# Designing a minibinder against 8-oxo-dGTP diphosphatase

A methionine on one strand of the target, with a helix running nearby, marks this site on 8-oxo-dGTP diphosphatase from Pseudomonadota. A 77-residue minibinder pairs its third strand with that strand and lays its own helix against the target's. None of these binders has been made or assayed, so every structure and outcome is computed.

Target sequence: MTDIVTGLLLRKGRVLMGSRSKFRRNYAGTWSFPGGHVEPNEMLQCALRRELEEELGVIAKGYSKLMKTETTATRTTEAVSFHHYIVDDWEGTPKNLGDEHSELRWVSFHEACNLPDLAFTDYTEIFQILRKRGDLQ

Starting binder: MRRRRPVRYRVTVARLRDDGDDGDAYRIEAIDLDTGDTVRLYLPVREFSRGEVASLARLFRRNFVRRLRRMRRRRRQ

Structure prediction before any mutation:
């Protein structure tokens, strides 16, 4: 079982996304939410705070669990669970730290739906959910 | 040479009882019937109404063929 936390950082009707390396087909890179693997014996919220600090240099102050998604690929036989957290308050300014992302971008609903290559196919539903909540414009 | 075949998939919606700290959740589950690949969305009942889940399931179903084709192209099948 692999558990991943993601932070959906929300500000002024936009959500923060990051692009990955562009050495694959479609070379626009894949887009995803900041986050990462939960370590052994680590609580989900602790993993969220740690990953956001490591990748963005921010300290999450207001966050809540929105939903979970789970994928199982027959080729790998392992389930991967994604725990998606709304993050609406933090200290610091997000910066692109480390090598995880080539670019960070605040995207509106329209921009998010038109991103050229999303890392995971279930992000369309997440964008719709954020739109209906009033978080994404 | 290959001929295009319809993508075979199933989408189901269920309401699950809490087996942990998260409370009850709606599950939208899609299964690629040719590969067995599965995607599940768990939507807490405290955050999502039944109507919202139905709308999300329609969106999920409408888009799933494109997802499966993209997933199959990115992986050996």
């Amino acid at each position: 079982m692999t558990d991943i936390v993601t932070g959906l950082l929300l500000r002024k009707g936009r959500v923060l996304m990051g692009s990955r390396s562009k050495f694959r087909r479609n070379y626009a890179g894949t887009w995803s939410f900041p986050g990462g693997h939960v370590e052994p014996n680590e609580m989900l919220q602790c993993a969220l705070r740690r990953e956001l600090e490591e990748e963005l240099g921010v300290i999450a102050k207001g966050y809540s669990k929105l939903m979970k998604t789970e994928t199982t690929a027959t080729r790998t036989t392992e389930a991967v669970s994604f725990h998606h957290y709304i993050v609406d308050d933090w200290e610091g300014t997000p910066k692109n730290l480390g090598d995880e992302h080539s670019e960070l971008r605040w995207v509106s609903f329209h921009e998010a739906c038109n991103l050229p290559d999303l890392a995971f196919t279930d992000y369309t539903e997440i964008f719709q959910i954020l739109r209906k909540r009033g978080d994404l414009q | 040479m290959r001929r295009r075949r319809p993508v075979r998939y199933r989408v189901t919606v269920a309401r699950l009882r809490d087996d942990g700290d998260d409370g009850d959740a709606y599950r939208i589950e899609a299964i690629d019937l040719d590969t067995g690949d599965t995607v599940r969305l768990y939507l807490p009942v405290r955050e999502f109404s039944r109507g919202e889940v139905a709308s999300l399931a329609r969106l999920f179903r409408r888009n799933f063929v494109r997802r499966l084709r993209r997933m199959r192209r990115r992986r050996r099948q």

Each step applies swaps to the binder and compares the result with the best design so far, initially the starting one.

## Between strand and helix

Problem 1. What does L41R+R75A do?

Solution. Predicted affinity is higher, and both swaps are carried forward. On the binder's strand, Leu41 rests against target Met67 and Glu125. Arg41 keeps the Met67 contact, reaches Thr69 and Asp122, hydrogen-bonds to Thr69 and takes over the Glu125 salt bridge from binder Arg67. Binder Asn63 also gains a hydrogen bond to Glu125. In the binder's helix, Ala75 removes a positive charge lying close to the target's own Arg75. Both swaps plausibly improve the charge match, but their effects cannot be separated.

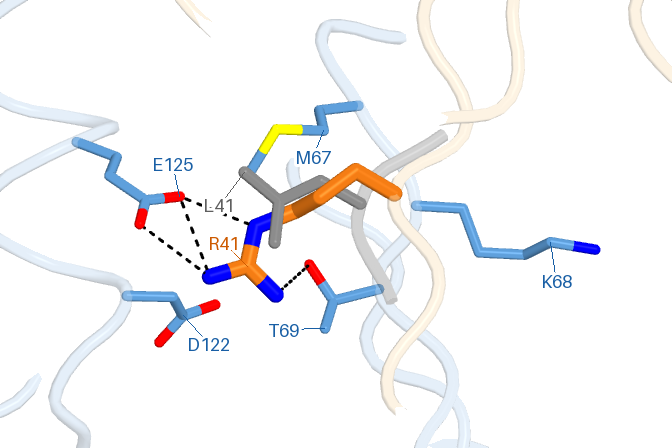
L41R, with the old side chain gray, the new one orange, and target Met67, Lys68, Thr69, Asp122 and Glu125 blue. Each close-up shows one of several predicted models, with close polar atoms joined by dashes; the text counts only contacts that most of the models share.

## The paired strands

Problem 2. How does Y42Q+E47D fare?

Solution. The pair is predicted to be deleterious. Gln42 retains the tyrosine's backbone pairing and packing with target Lys68, though with less surface to offer. In the following loop, the shorter Asp47 loses the salt bridge to target Arg133. Either change could be responsible.

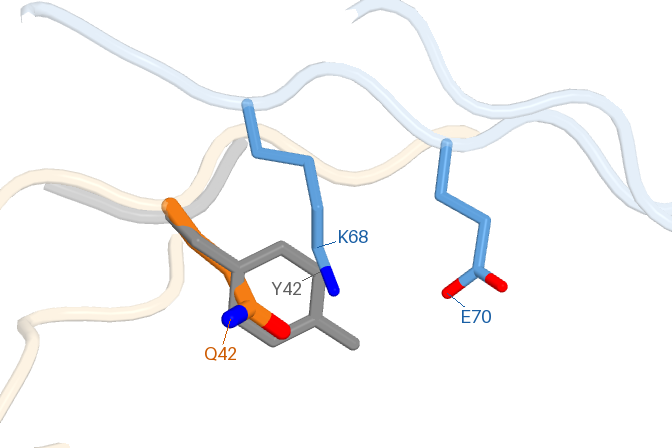
Y42Q beside target Lys68 and Glu70.

Problem 3. What about V39A+Y42Q?

Solution. This is computed to be unfavorable. Strand residue Val39 packs against target Thr71, which alanine scarcely reaches, and binder Arg41 loses its hydrogen bond to target Thr69. Gln42 again preserves the Lys68 contacts. Its presence in both setbacks suggests, without proving, that the aromatic ring helps.

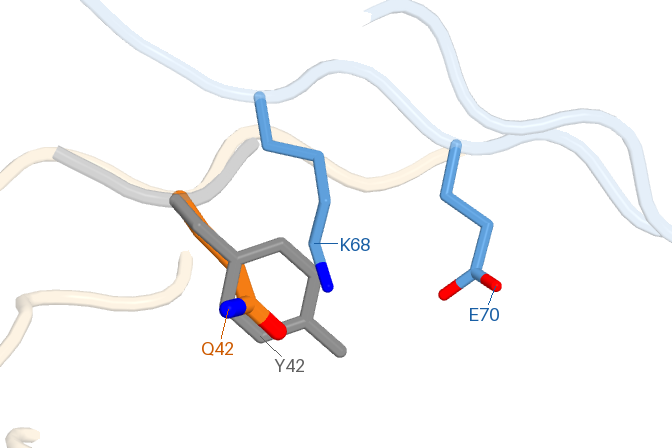
Y42Q with target Lys68 and Glu70.

Problem 4. What follows from R40Y+L59V?

Solution. Predicted affinity is lower. Tyr40 keeps the strand's backbone pairing with target Glu70 but cannot replace arginine's salt bridge. In the binder's helix, the smaller Val59 draws back from target Glu125 and Gln128, which leucine covers. Lost charge pairing and lost packing may both matter.

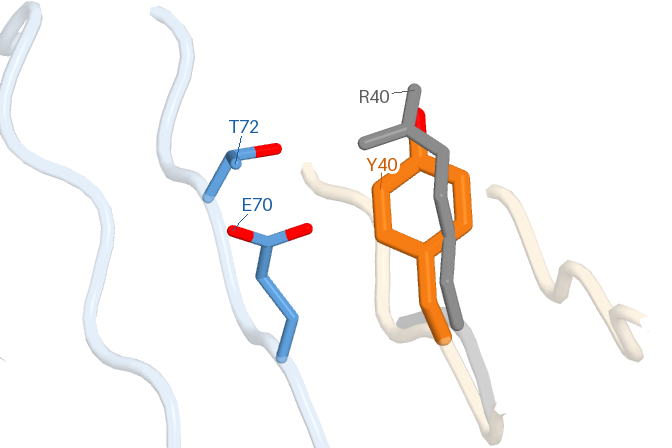
R40Y near target Glu70 and Thr72.

## The facing helices

Problem 5. Does E47D+N63T change anything?

Solution. It is predicted to be neutral, and the best design so far stands. Asp47 again gives up target Arg133, while the short Thr63 in the binder's helix loses asparagine's hydrogen bond to target Glu125. Neither interaction seems essential, which shifts suspicion in step 2 toward Y42Q.

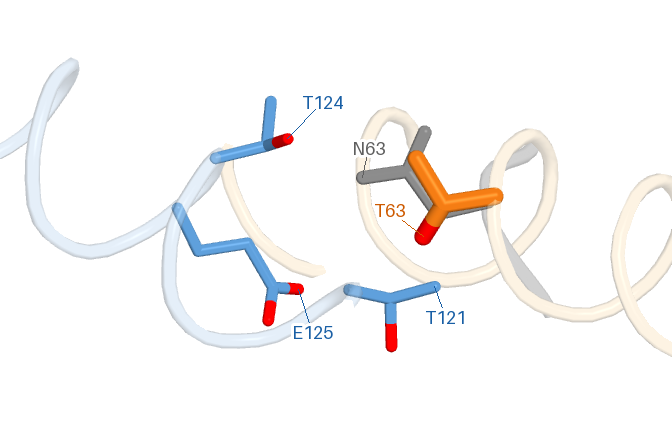
N63T facing target Thr121, Thr124 and Glu125.

Problem 6. How does P44A+L59R compare?

Solution. The combination is predicted to be damaging. At the end of the binder's strand, alanine largely surrenders proline's packing against target Leu66. Arg59 touches target Glu125 without forming a salt bridge and leaves Gln128, while binder Phe60 and Asn63 lose hold of Glu125. A nearby opposite charge does not guarantee an ion pair.

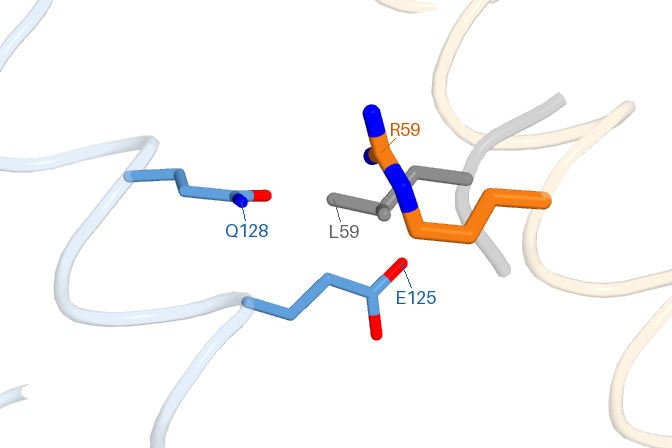
L59R beside target Glu125 and Gln128.

Problem 7. What is the effect of L43P+L59E?

Solution. Predicted affinity is far lower. Pro43 still touches target Met67, as leucine does, but proline lacks an amide hydrogen and may distort the strand; binder Phe48 comes away from target Leu66. Glu59 hydrogen-bonds to target Gln128, yet brings a negative charge near Glu125 and stops packing against it. Strain and repulsion are both plausible causes.

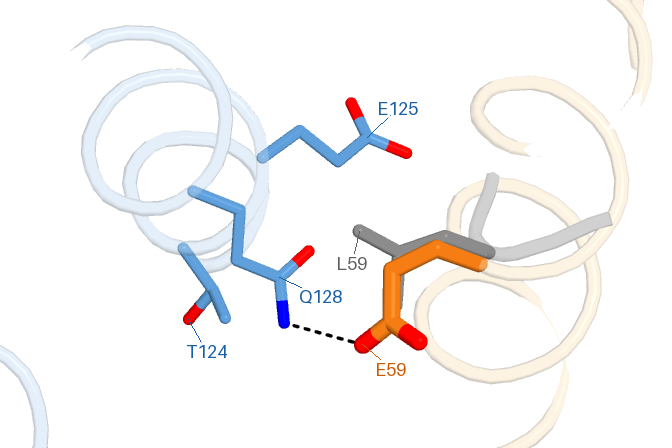
L59E opposite target Thr124, Glu125 and Gln128.

Problem 8. And P44L+N63H?

Solution. These swaps are computed to be unfavorable. Leu44 makes no lasting target contact, and His63 leans on target Glu125 without asparagine's hydrogen bond. Since step 5 tolerates losing that bond, the likelier cost is Pro44's fit against target Leu66, which neither alanine nor leucine reproduces.

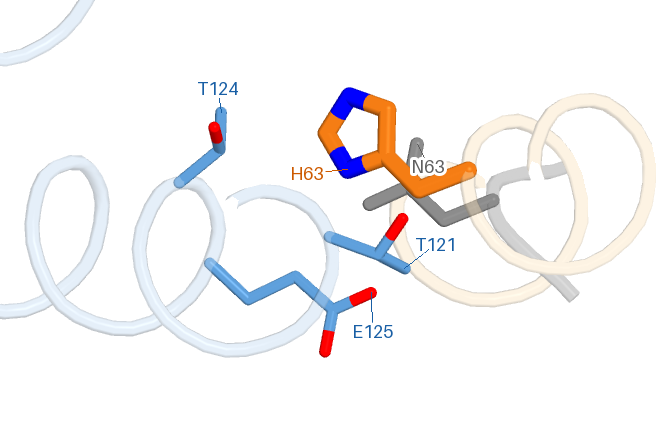
N63H near target Thr121, Thr124 and Glu125.

## Along the strand and its flanking loops

Problem 9. What comes of D22Y+V39I?

Solution. Both are predicted to be tolerated, with no gain, and are not kept. Loop residue 22 trades its salt bridge with target Lys65 for packing along Lys65, Met67 and Lys68, plus a hydrogen bond to the Met67 backbone. Binder Asp21 picks up the bridge, perhaps compensating. Ile39, branched like valine, keeps the contact with target Thr71.

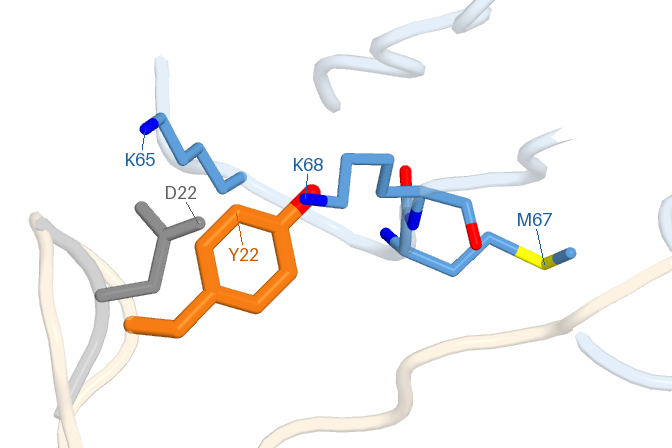
D22Y against target Lys65, Met67 and Lys68.

Problem 10. How does G36Q+Y42E perform?

Solution. It is predicted to be deleterious. At the start of the binder's strand, Gln36 only grazes target Thr74, as glycine does. Glu42 keeps the contacts with target Lys68 but forms no salt bridge, and it puts an acid near Glu70. As with glutamine, a flexible polar side chain seems a poor substitute for tyrosine.

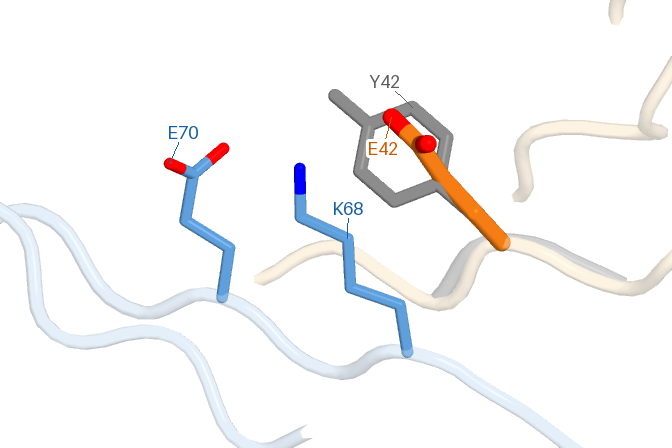
Y42E beside target Lys68 and Glu70.

Problem 11. What does D22F+L56R bring?

Solution. Predicted affinity is lower. Phe22 packs much as Tyr22 does, and binder Asp21 again bridges to target Lys65. In the binder's helix, Arg56 keeps leucine's contact with target Ile129 and extends to Glu125, from which binder Phe60 and Asn63 disengage. Placing a charge against nonpolar Ile129 is the likelier problem.

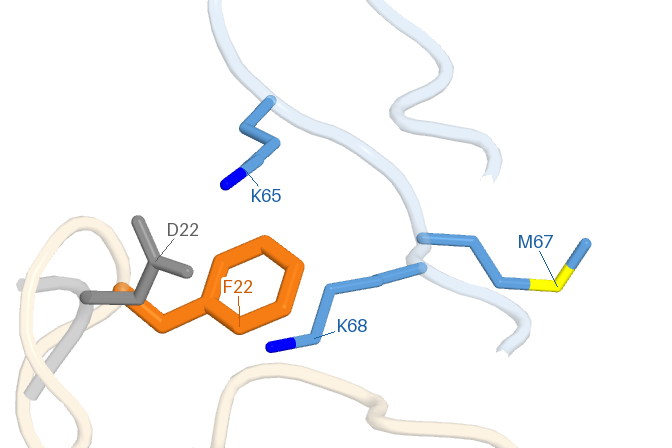
D22F along target Lys65, Met67 and Lys68.

Problem 12. Does D37N+E47L make a difference?

Solution. The computed effect is neutral, so nothing is carried forward. Strand residue Asn37 matches aspartate's shape and preserves its hydrogen bond to the backbone of target Thr74, suggesting that the charge is dispensable. Leu47 exchanges the salt bridge with target Arg133 for nonpolar contact with Leu66.

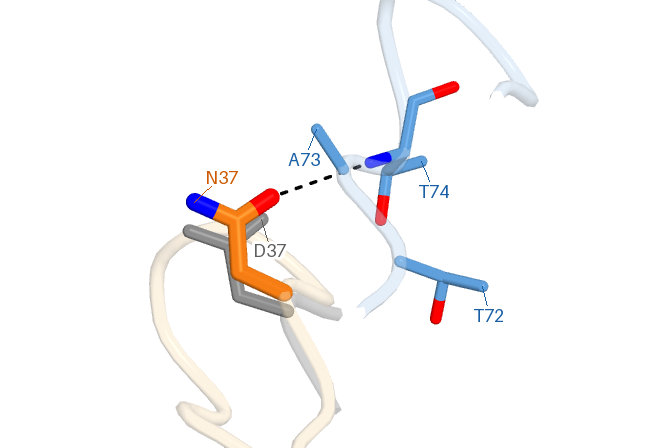
D37N near target Thr72, Ala73 and Thr74.

Problem 13. What happens with D37H+E47F?

Solution. Predicted affinity is about the same, and the swaps are set aside. His37 moves the hydrogen bond from the backbone of target Thr74 to that of Thr72. Binder Thr35 also releases Thr74, but new backbone bonds to target Thr71 and Arg75 may compensate. Phe47 merely brushes the target, again without the Arg133 bridge.

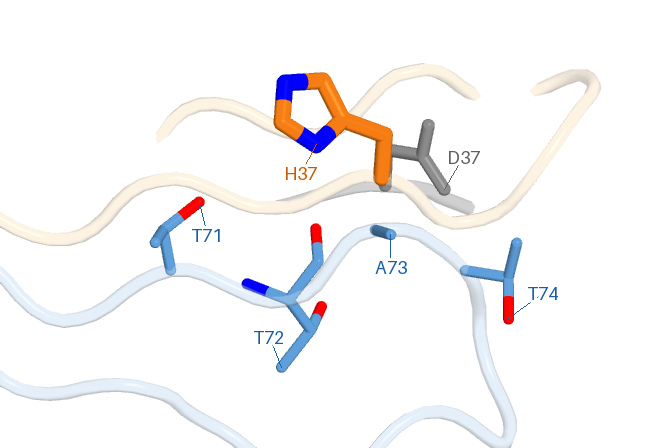
D37H beside target Thr71, Thr72, Ala73 and Thr74.

Problem 14. Where does D37Q+L56M lead?

Solution. It is predicted to be strongly deleterious. Gln37 rests on target Ala73 with no hydrogen bond, and binder Thr35 loses its bond to target Thr74, this time without replacements. Met56 keeps leucine's contact with target Ile129. A loosened strand end is a reasonable inference, though the contacts hardly explain so large a drop.

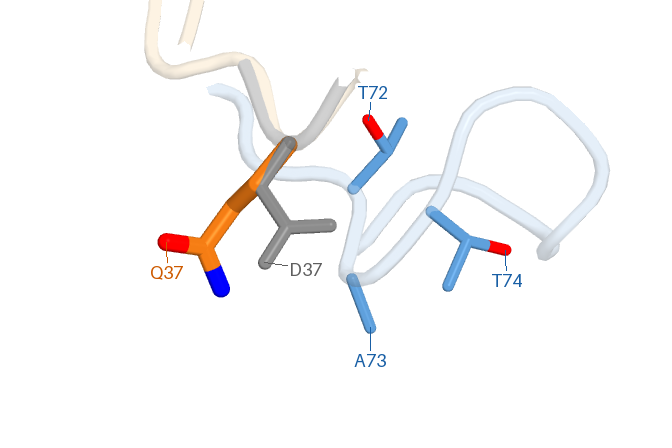
D37Q near target Thr72, Ala73 and Thr74.

## Across the strand and helix faces

Problem 15. What results from R41Q+L56F?

Solution. The pair is predicted to be neutral and is not adopted. Gln41 retains only target Met67, giving up Thr69, Asp122 and the Glu125 salt bridge. The larger Phe56 covers target Lys132 as well as Ile129. Either that packing offsets the loss, or arginine matters less than its contacts suggest.

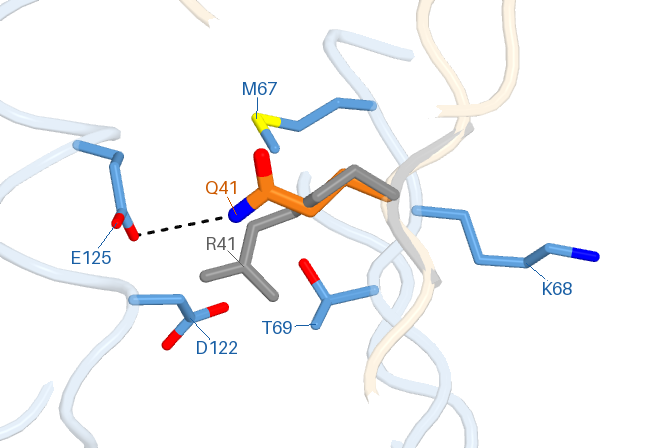
R41Q among target Met67, Lys68, Thr69, Asp122 and Glu125.

Problem 16. How does G36N+S55D turn out?

Solution. Predicted affinity is essentially unchanged, and the best design so far remains. Asn36 gains a backbone hydrogen bond to target Thr74. In the binder's helix, Asp55 forms a salt bridge with target Lys132, which serine hardly reaches. Such peripheral bonds may only replace those made with water.

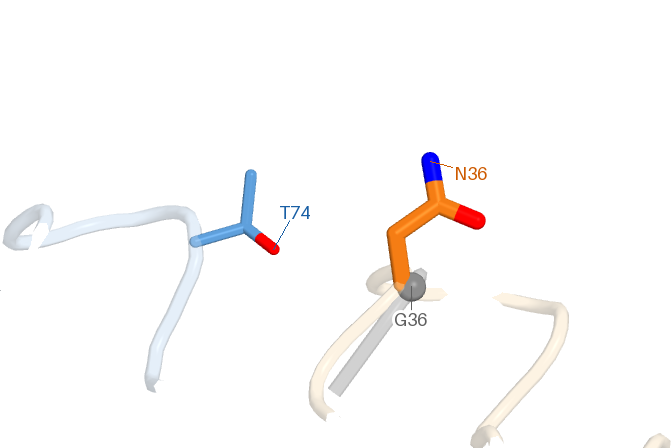
G36N next to target Thr74.

Problem 17. What about D22L+L56F?

Solution. This is predicted to be tolerated without benefit, so it is not kept. Leu22 lies against target Lys65 and Lys68 while binder Asp21 supplies the salt bridge. Phe56 again spans target Ile129 and Lys132. With binder Arg41 present, the extra packing still brings no evident gain.

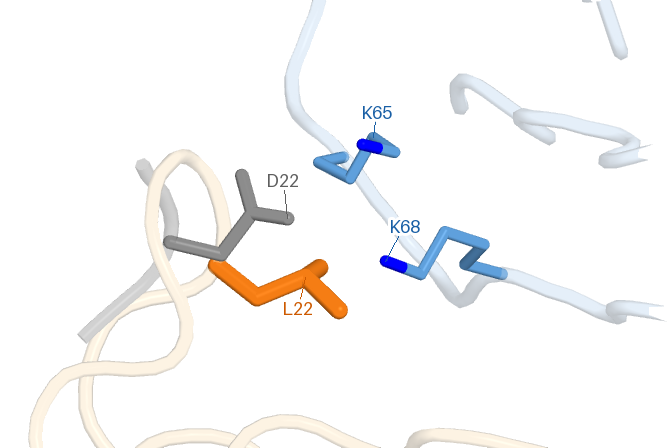
D22L against target Lys65 and Lys68.

Problem 18. What does V39F+Y42V do?

Solution. The predicted effect is neutral, and neither swap is retained. Phe39 keeps valine's contact with target Thr71, and Val42 keeps tyrosine's contacts with target Lys68. A ring at 42 is therefore not obligatory. Valine's preference for strands may serve where glutamine and glutamate do not, although Phe39 could be compensating.

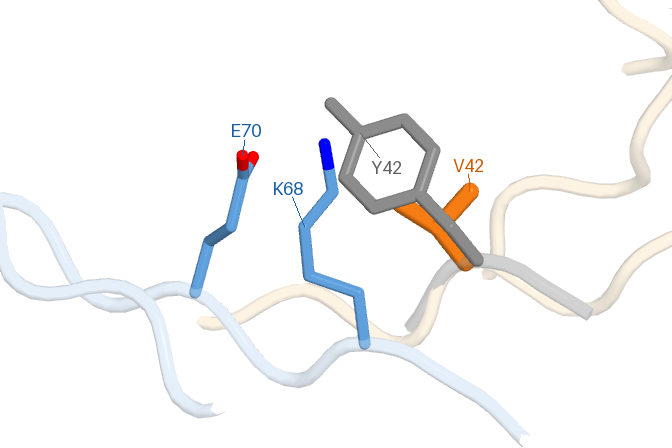
Y42V beside target Lys68 and Glu70.

Problem 19. How does L43F+F60Y compare?

Solution. It is predicted to be advantageous, and both swaps are kept. Where Leu43 touches target Met67, Phe43 also reaches Ile129, linking the target's strand and helix. In the binder's helix, Tyr60 keeps phenylalanine's packing on target Glu125, extends it to Gln128, and hydrogen-bonds to Gln128 and the Glu125 backbone. Fuller nonpolar packing and a well-placed hydroxyl may both contribute, even as binder Val39 leaves target Thr71 and Leu59 leaves Glu125.

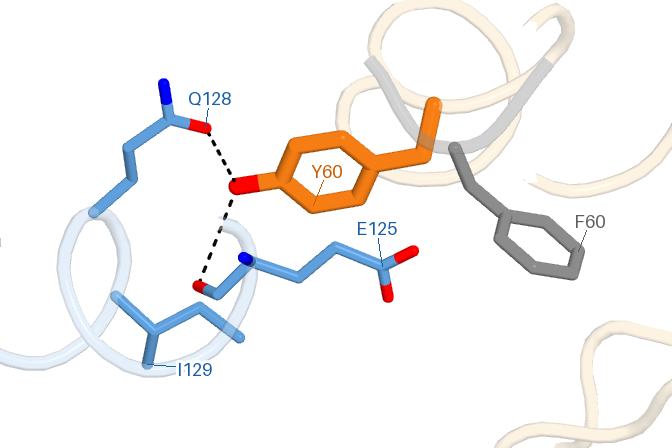
F60Y facing target Glu125, Gln128 and Ile129.

## The whole interface

The best design overall carries L41R+L43F+F60Y+R75A. Its predicted affinity is higher than the starting binder's, and its interface is modelled with confidence.

Final binder: MRRRRPVRYRVTVARLRDDGDDGDAYRIEAIDLDTGDTVRRYFPVREFSRGEVASLARLYRRNFVRRLRRMRRRARQ

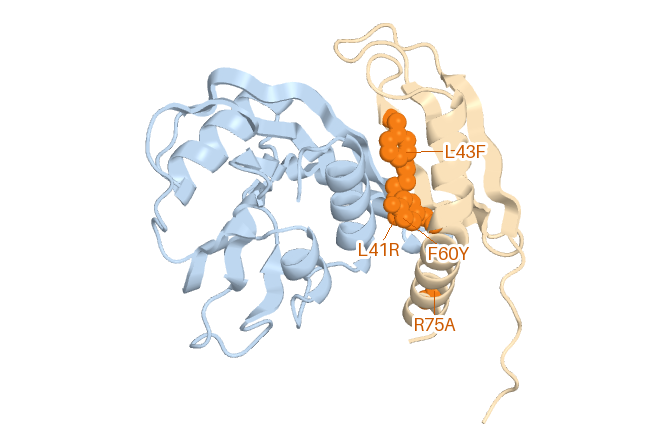
The final complex, with the target pale blue, the binder pale orange, and side chains that differ from the start as orange spheres.

The predictions favor a binder strand whose residues 38, 40 and 42 pair with the backbone of target Thr72, Glu70 and Lys68. Its preferred side chains are arginine at 40 for Glu70, tyrosine or perhaps valine at 42, and a hydrogen-bonding group at 37 for the backbone around Thr74. The target's nonpolar patch of Leu66, Met67 and Ile129 suits binder Phe43, Pro44, Phe48 and leucine or phenylalanine at 56. Target Asp122 and Glu125 pair with binder Arg41, though glutamine is tolerated alongside Phe56. The binder's helix does best with Leu59, Tyr60 facing target Glu125 and Gln128, and a small uncharged residue at 75 near target Arg75. Binder positions 22 and 47 appear permissive.

Because swaps come in pairs, the warnings are inferences. The predictions argue against proline at binder position 43, glutamine at 37, glutamine or glutamate at 42, charged residues at 56 or 59, and replacing Pro44.